The target is beta-barrel assembly-enhancing protease: MSGDEFRTPEERGEHVYELLERGRALLAAGDFMAAQVPLERARRLEPDKSSIREALGRAYFRSGRFEEAREEFAAVVERYPVDDYAHYCLGRAAEKTGRHLEARRHAALAACMRPDRADYRAFLERLRAS

Our starting binder is a nanobody, numbered sequentially along its chain: EVQLVESGGGLVQAGGSLGLSCSASGLISSIYDTGWYRQAPGKQREFVARIDFRDSIDYADTVKGRFTISRDNAKNTVYLQMNSLKPEDTAVYYCSSGGWLDPDYWGQGTLVTVSS

Folding the sequences together gives this model.
Amino acid sequence: MSGDEFRTPEERGEHVYELLERGRALLAAGDFMAAQVPLERARRLEPDKSSIREALGRAYFRSGRFEEAREEFAAVVERYPVDDYAHYCLGRAAEKTGRHLEARRHAALAACMRPDRADYRAFLERLRAS
Amino acid sequence: EVQLVESGGGLVQAGGSLGLSCSASGLISSIYDTGWYRQAPGKQREFVARIDFRDSIDYADTVKGRFTISRDNAKNTVYLQMNSLKPEDTAVYYCSSGGWLDPDYWGQGTLVTVSS
Repeated sequence: MSGDEFRTPEERGEHVYELLERGRALLAAGDFMAAQVPLERARRLEPDKSSIREALGRAYFRSGRFEEAREEFAAVVERYPVDDYAHYCLGRAAEKTGRHLEARRHAALAACMRPDRADYRAFLERLRAS
Repeated sequence: EVQLVESGGGLVQAGGSLGLSCSASGLISSIYDTGWYRQAPGKQREFVARIDFRDSIDYADTVKGRFTISRDNAKNTVYLQMNSLKPEDTAVYYCSSGGWLDPDYWGQGTLVTVSS
């Protein structure tokens, strides 16, 4: 049972920010499993906040939880369909889960949105060669 | 393979400026989530500045307003402009780059010495 009851939206937002910052610090330290705890709590409080979903997606991906990573990046893409890096991340997670057509689709979208990003093009070329 | 190469270190008088660069060789996604760290003799490595995959930037409190991080995607290079340098900024400066989803890579470091 969470003790996350708040009197005002500002109090909740401050707590979510603290949880997100804690998660980000753990991600920066390479503690990807540990980062999931504050980030999952933050997601419970603000489930539509893309910065939380993005951070969780990283934590899941870097700890080998690729299906969970894919779900988080898909949520970011759904809310912000022109977010080129979210498409790239979704493509990477889709590849890891064997969803090759999904991976190619999102890799192509990222490369189309940002043709200046050599990493997006390299990822797309790798998917097309496999 | 990925290699990170820092450059731009040297000796500078207090109040002076230096520009550091971190270049990546090879085809990598890691340059898009890059940070600068520093280690003074006898101290632990500390965070200086970071630019993430969305061009969001963070600085350590001790360098805010004096240091500027930037990225050039065409050159696969991240820069750290250091102004108003203090003797306390003396350290070996390391760049670390990881693709948001990839393992981190570290450069070998470049020495910055700020004399009073």

Every structure and outcome we discuss is computed, and none is measured.

## Design 1

We begin with binder substitutions Y32→S, D33→E, F53→Y and P103→R. Y32 rests against target R117 and D119, F53 against E54 and Y85; P103 grazes R62, and D33 has no steady partner. In terms of predicted binding, the result is inferior to the running best, our starting design. No reliable pose emerges, so contacts cannot tell us why.

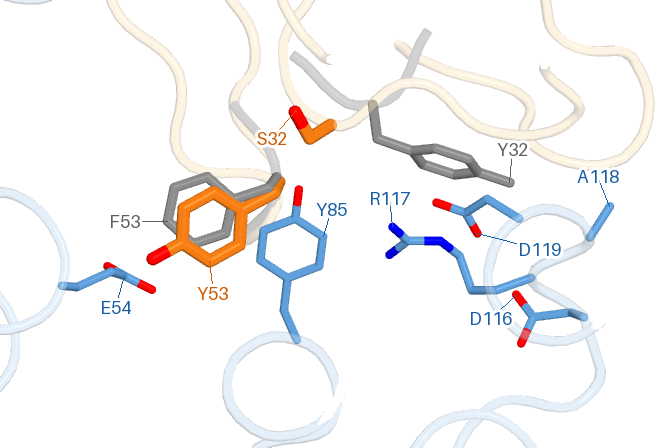
F53→Y and Y32→S overlaid on the earlier pose, old side chains gray, new orange, and target residues, including Y85 and R117, blue. Throughout, dashed lines are the polar contacts of just the one model drawn; the description keeps to bonds found in a majority of the models.

## Design 2

Next come S29→N, Y32→F, F53→W and P103→G. S29 brushes target Y88, R92 and D119; the others start as before. Modelled engagement is reduced, and the pose is uncertain. Keeping rings at binder positions 32 and 53 is apparently not enough.

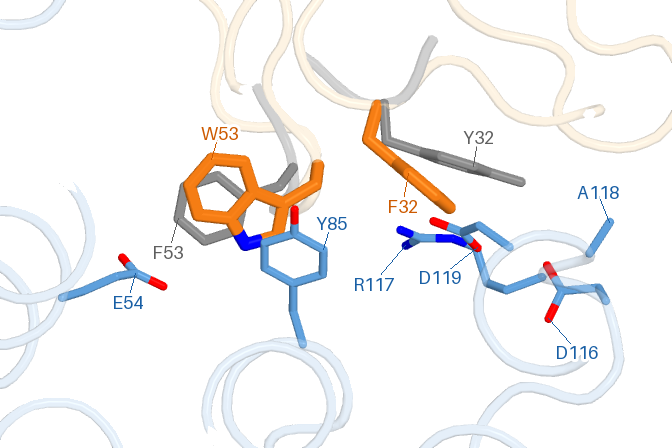
Y32→F and F53→W overlaid on the earlier pose, near target Y85 and R117.

## Design 3

Now consider I28→T, S29→L, Y32→N and W100→I. I28 grazes target D119, while W100 lies against E54, R58 and Y85, with a backbone hydrogen bond to R58. Compared with the running best, these produce looser predicted binding. There is no dependable pose to interpret.

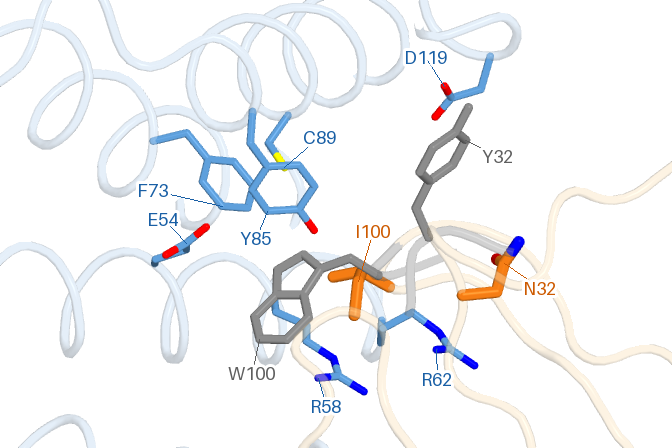
W100→I and Y32→N, with target R58, Y85 and D119.

## Design 4

Here Y32→L, F53→Y and W100→L accompany D102→T. D102 makes a salt bridge with target R92 and a backbone hydrogen bond to R62. Placed in the running best, they shift predicted binding very unfavorably. The pose is unresolved, though removing an acid beside arginines may contribute.

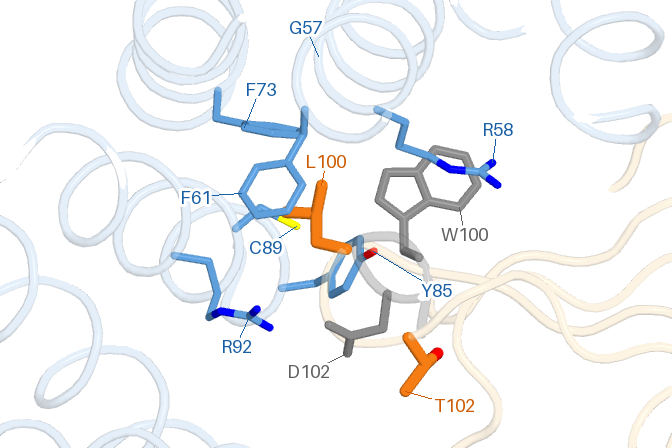
W100→L and D102→T, with target R58, Y85 and R92.

## Design 5

S29→L and W100→I return, now with D58→Y. Binder D58 has no steady contact, whereas W100 covers target E54, R58 and Y85. The expected effect on affinity is strongly beneficial, and all three carry forward.

The pose shifts. Binder Y58 lies across target R24, A25 and A28, and I100 meets Y85 and Y88, with a backbone hydrogen bond to R92. L29 has no steady partner. Binder I31 replaces Y32 against target R117, while framework F47 touches target A29 and Y37 hydrogen-bonds to its backbone. A ring plausibly suits that alanine-rich helical surface, but no substitution is tested alone.

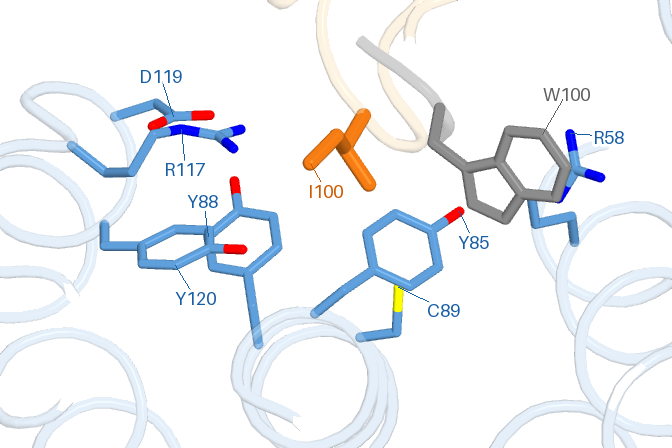
W100→I, with target R58, Y85 and Y88.

## Design 6

On this new base come I31→Y, Y58→Q and D102→I, at residues contacting target R117, the A25 helix, and R62 and R92, respectively. For binding, they presumably make the nanobody far inferior to the running best. Without a trustworthy pose, we can only suspect the lost ring and charge.

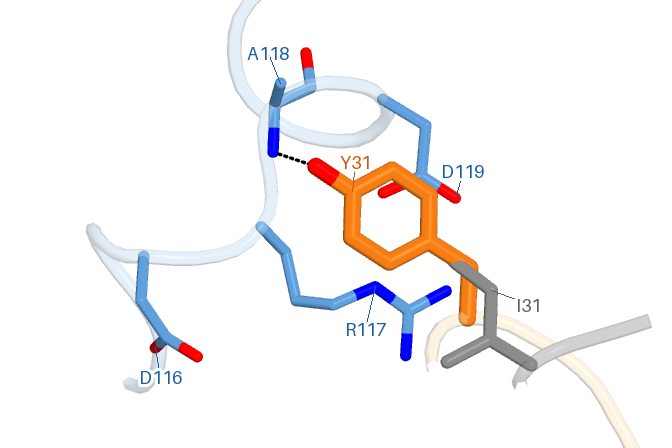
I31→Y, with target R117 and D119.

## Design 7

Take R50→N, F53→L, D102→P and P103→S. R50 touches target A28, F53 touches Y85, D102 holds R62 and R92, and P103 skims R62. Predicted engagement is greatly reduced.

In a shifted pose, N50 keeps target A28 and I100 gains R58, but L53 disengages and binder Y37 loses its hydrogen bond. P102 and S103 merely touch target R62. Lost polar bonds are a plausible cost.

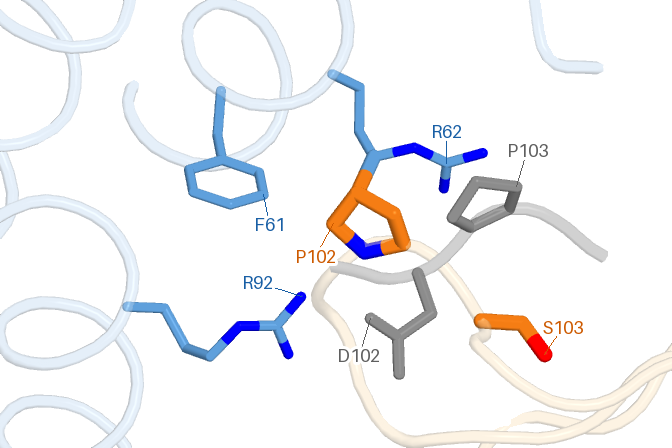
D102→P and P103→S, with target F61, R62 and R92.

## Design 8

What about R50→V, F53→D, I100→M and D102→W? The old residues together contact target A28, R62, Y85, Y88 and R92. Against the running best, this set produces much looser modelled binding. No pose is convincing, although tryptophan cannot replace the salt bridge to target R92.

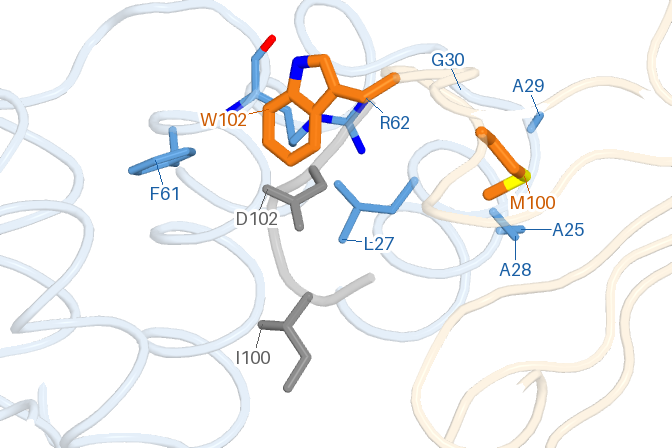
I100→M and D102→W overlaid on the earlier pose, with target A28, F61 and R62.

## Design 9

I31→V, R50→I and F53→L alter the residues against target R117, A28 and Y85, respectively. In the running best, they shift computed binding very unfavorably.

V31 and I50 keep their partners, but L53 only brushes target R58 and Y85. Hydrogen bonds from binder Y37, I100 and D102 disappear, suggesting that smaller side chains can unsettle contacts elsewhere.

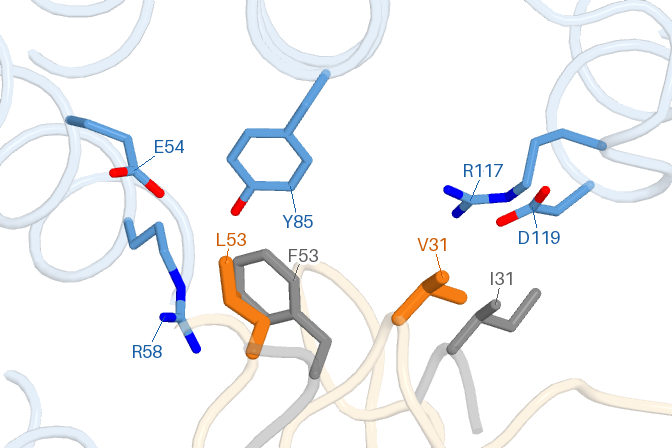
I31→V and F53→L, with target R58, Y85 and R117.

## Design 10

Now we have I31→S, L101→Y, D102→E and P103→G. L101 nestles among target R58, F61, F73, C89 and R92; the others touch R117, R62 or R92. The expected effect on affinity is severely detrimental. The pose is uncertain, but tyrosine may fit poorly in leucine's largely hydrophobic pocket.

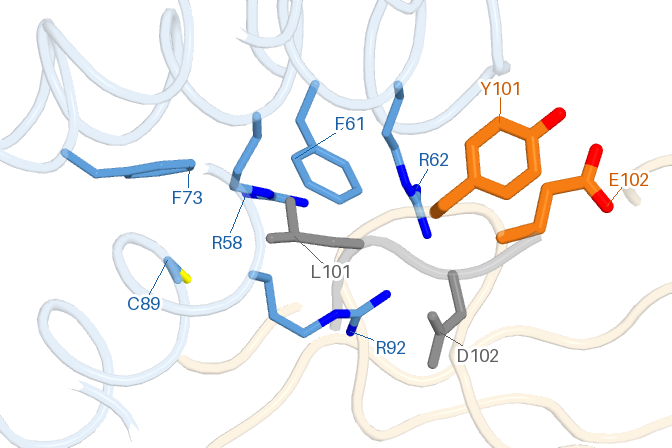
L101→Y and D102→E, with target F61, F73 and R92.

## Design 11

Next are L29→S, D52→S, I100→W and D104→N. L29 and D52 lack steady partners, I100 contacts target Y85, Y88 and R92, and D104 grazes R62. In predicted binding, this design is far inferior to the running best.

W100 meets target R58 and Y85, with backbone hydrogen bonds to R58 and R62, and binder R54 pairs with target D83. But the pose moves, separating binder Y58 from target A25 and breaking Y37's bond to A29. Those losses may outweigh the gains.

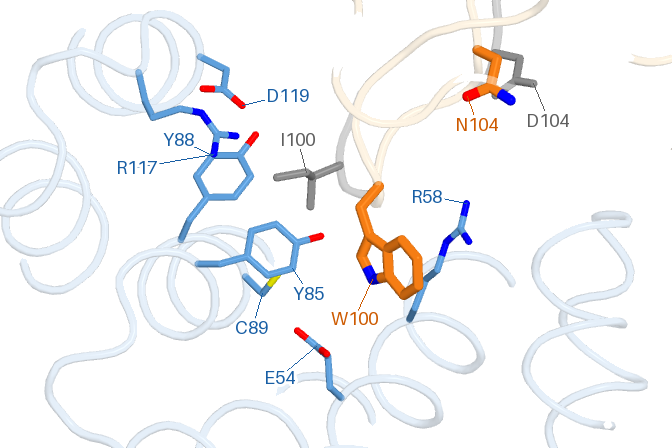
I100→W and D104→N, with target R58, Y85 and Y88.

## Design 12

Consider R54→Y, I100→L and L101→V. Binder R54 forms a salt bridge with target E54, close to the like-charged R58. I100 lies against target Y85 and Y88, and L101 occupies its pocket. Modelled engagement drops sharply. No pose is reliable, so the lost charge pair and an underfilled pocket remain guesses.

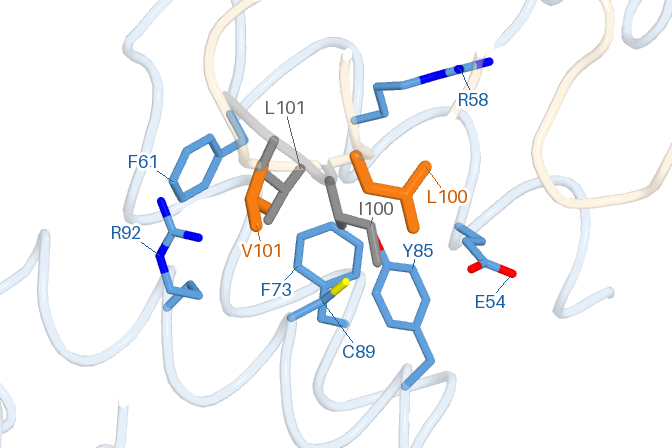
L101→V and I100→L, with target F61, F73 and Y85.

## Design 13

I28→T, Y32→N and I57→T change residues now without steady contacts, while I100→W changes the one against target Y85, Y88 and R92. Compared with the running best, they produce tighter predicted binding, and all four carry forward.

W100 spreads over target E54, R58 and Y85, while the three polar replacements stay unengaged. Its broad ring may help when the remaining contacts hold, as they do not in design 11, but we cannot credit it alone.

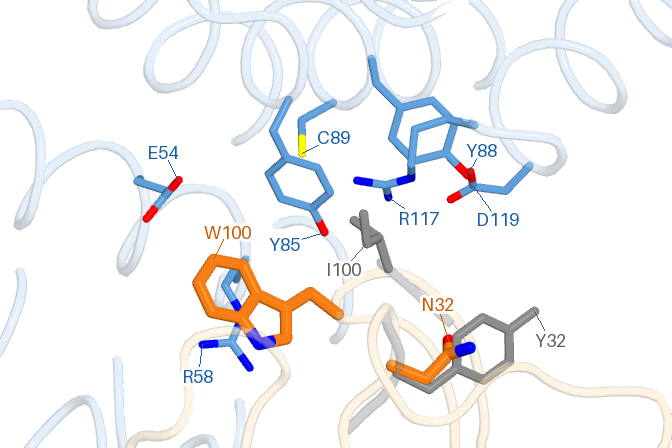
I100→W and Y32→N, with target E54, R58 and Y85.

## Design 14

From there come I31→E, R50→Y, Y58→W and L101→E. The old residues touch target R117, A28, the A25 helix and the F61 pocket, respectively. Placed in the running best, these shift predicted binding very unfavorably.

Y50 and W58 retain their partners, but the pose moves. E101 pairs with target R92, W100 takes over F73 and C89, and binder D102 and Y37 lose their polar bonds. E31 sits near target D119. Repulsion there, and a charge at the hydrophobic pocket, probably both hurt.

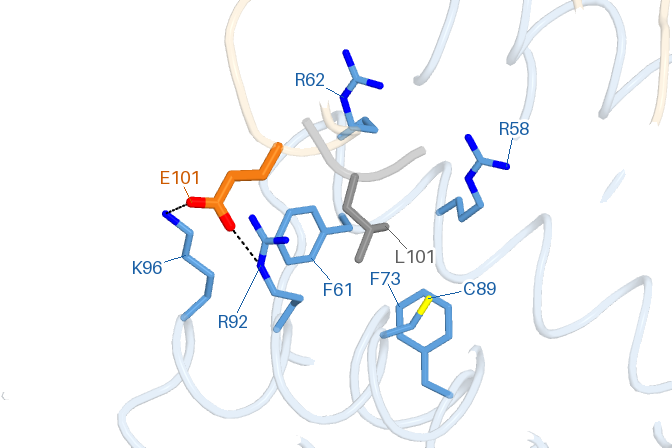
L101→E, with target F61, F73 and R92.

## Design 15

Now take R50→H, F53→Y and Y58→H, at residues touching target A28, Y85 and the A25 helix. The expected effect on affinity is strongly detrimental.

Those contacts persist, and H58 and W100 even add hydrogen bonds to target E21 and R58, respectively. Binder Y37 loses its bond, but the contacts hardly explain so large a drop.

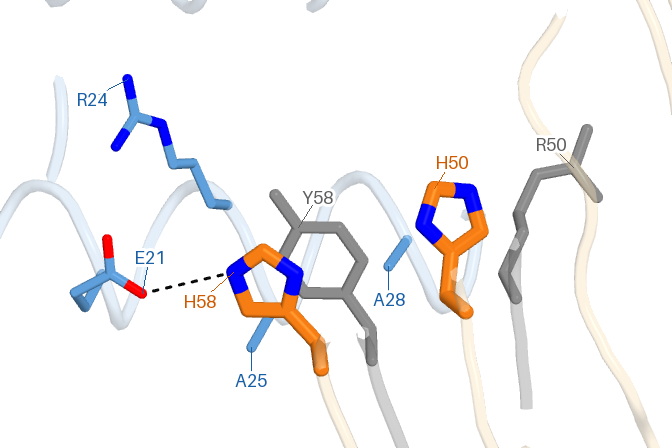
Y58→H and R50→H, with target E21, R24, A25 and A28.

## Design 16

Here we have L29→V, I31→T, D55→G and W100→V. L29 and D55 lack steady partners; I31 touches target R117, and W100 covers E54, R58 and Y85. For binding, these presumably leave the nanobody inferior to the running best.

T31 keeps target R117, but V100 misses E54, and binder R54 approaches target R24. Less coverage and charge repulsion may contribute.

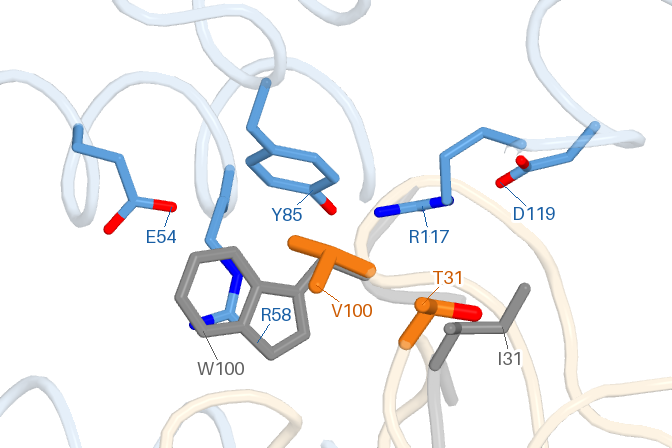
W100→V and I31→T, with target E54, Y85 and R117.

## What the predictions favor

The overall best is design 13, predicted to bind far better than the start: EVQLVESGGGLVQAGGSLGLSCSASGLTLSINDTGWYRQAPGKQREFVARIDFRDSTYYADTVKGRFTISRDNAKNTVYLQMNSLKPEDTAVYYCSSGGWLDPDYWGQGTLVTVSS

It carries I28→T, S29→L, Y32→N, I57→T and D58→Y, with W100 restored, and its interface is modelled with confidence.

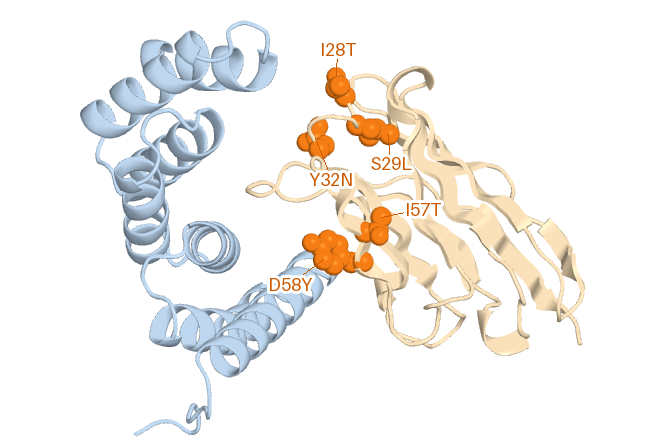
The final complex, target pale blue and binder pale orange, with side chains that differ from the start as orange spheres.

So what does this target want? The predictions favor leucine at binder position 101, among target F61, F73 and C89, beside an aspartate at 102 pairing with target R92. Position 100 suits a bulky hydrophobic residue, tryptophan or isoleucine depending on context. Around these, binder F53 and I31 rest on target Y85 and R117, while binder D33 and R54 complement the charges of target R58 and E54.

They also favor covering the target's R24 to A29 stretch with binder Y58, R50, F47 and Y37. Every design seen to lose Y37's hydrogen bond fares far worse.

They argue against acids at binder positions 31 and 101, shrinking F53, and replacing R50, Y58, L101 or D102. Because the substitutions always come in groups, each of these preferences remains an inference.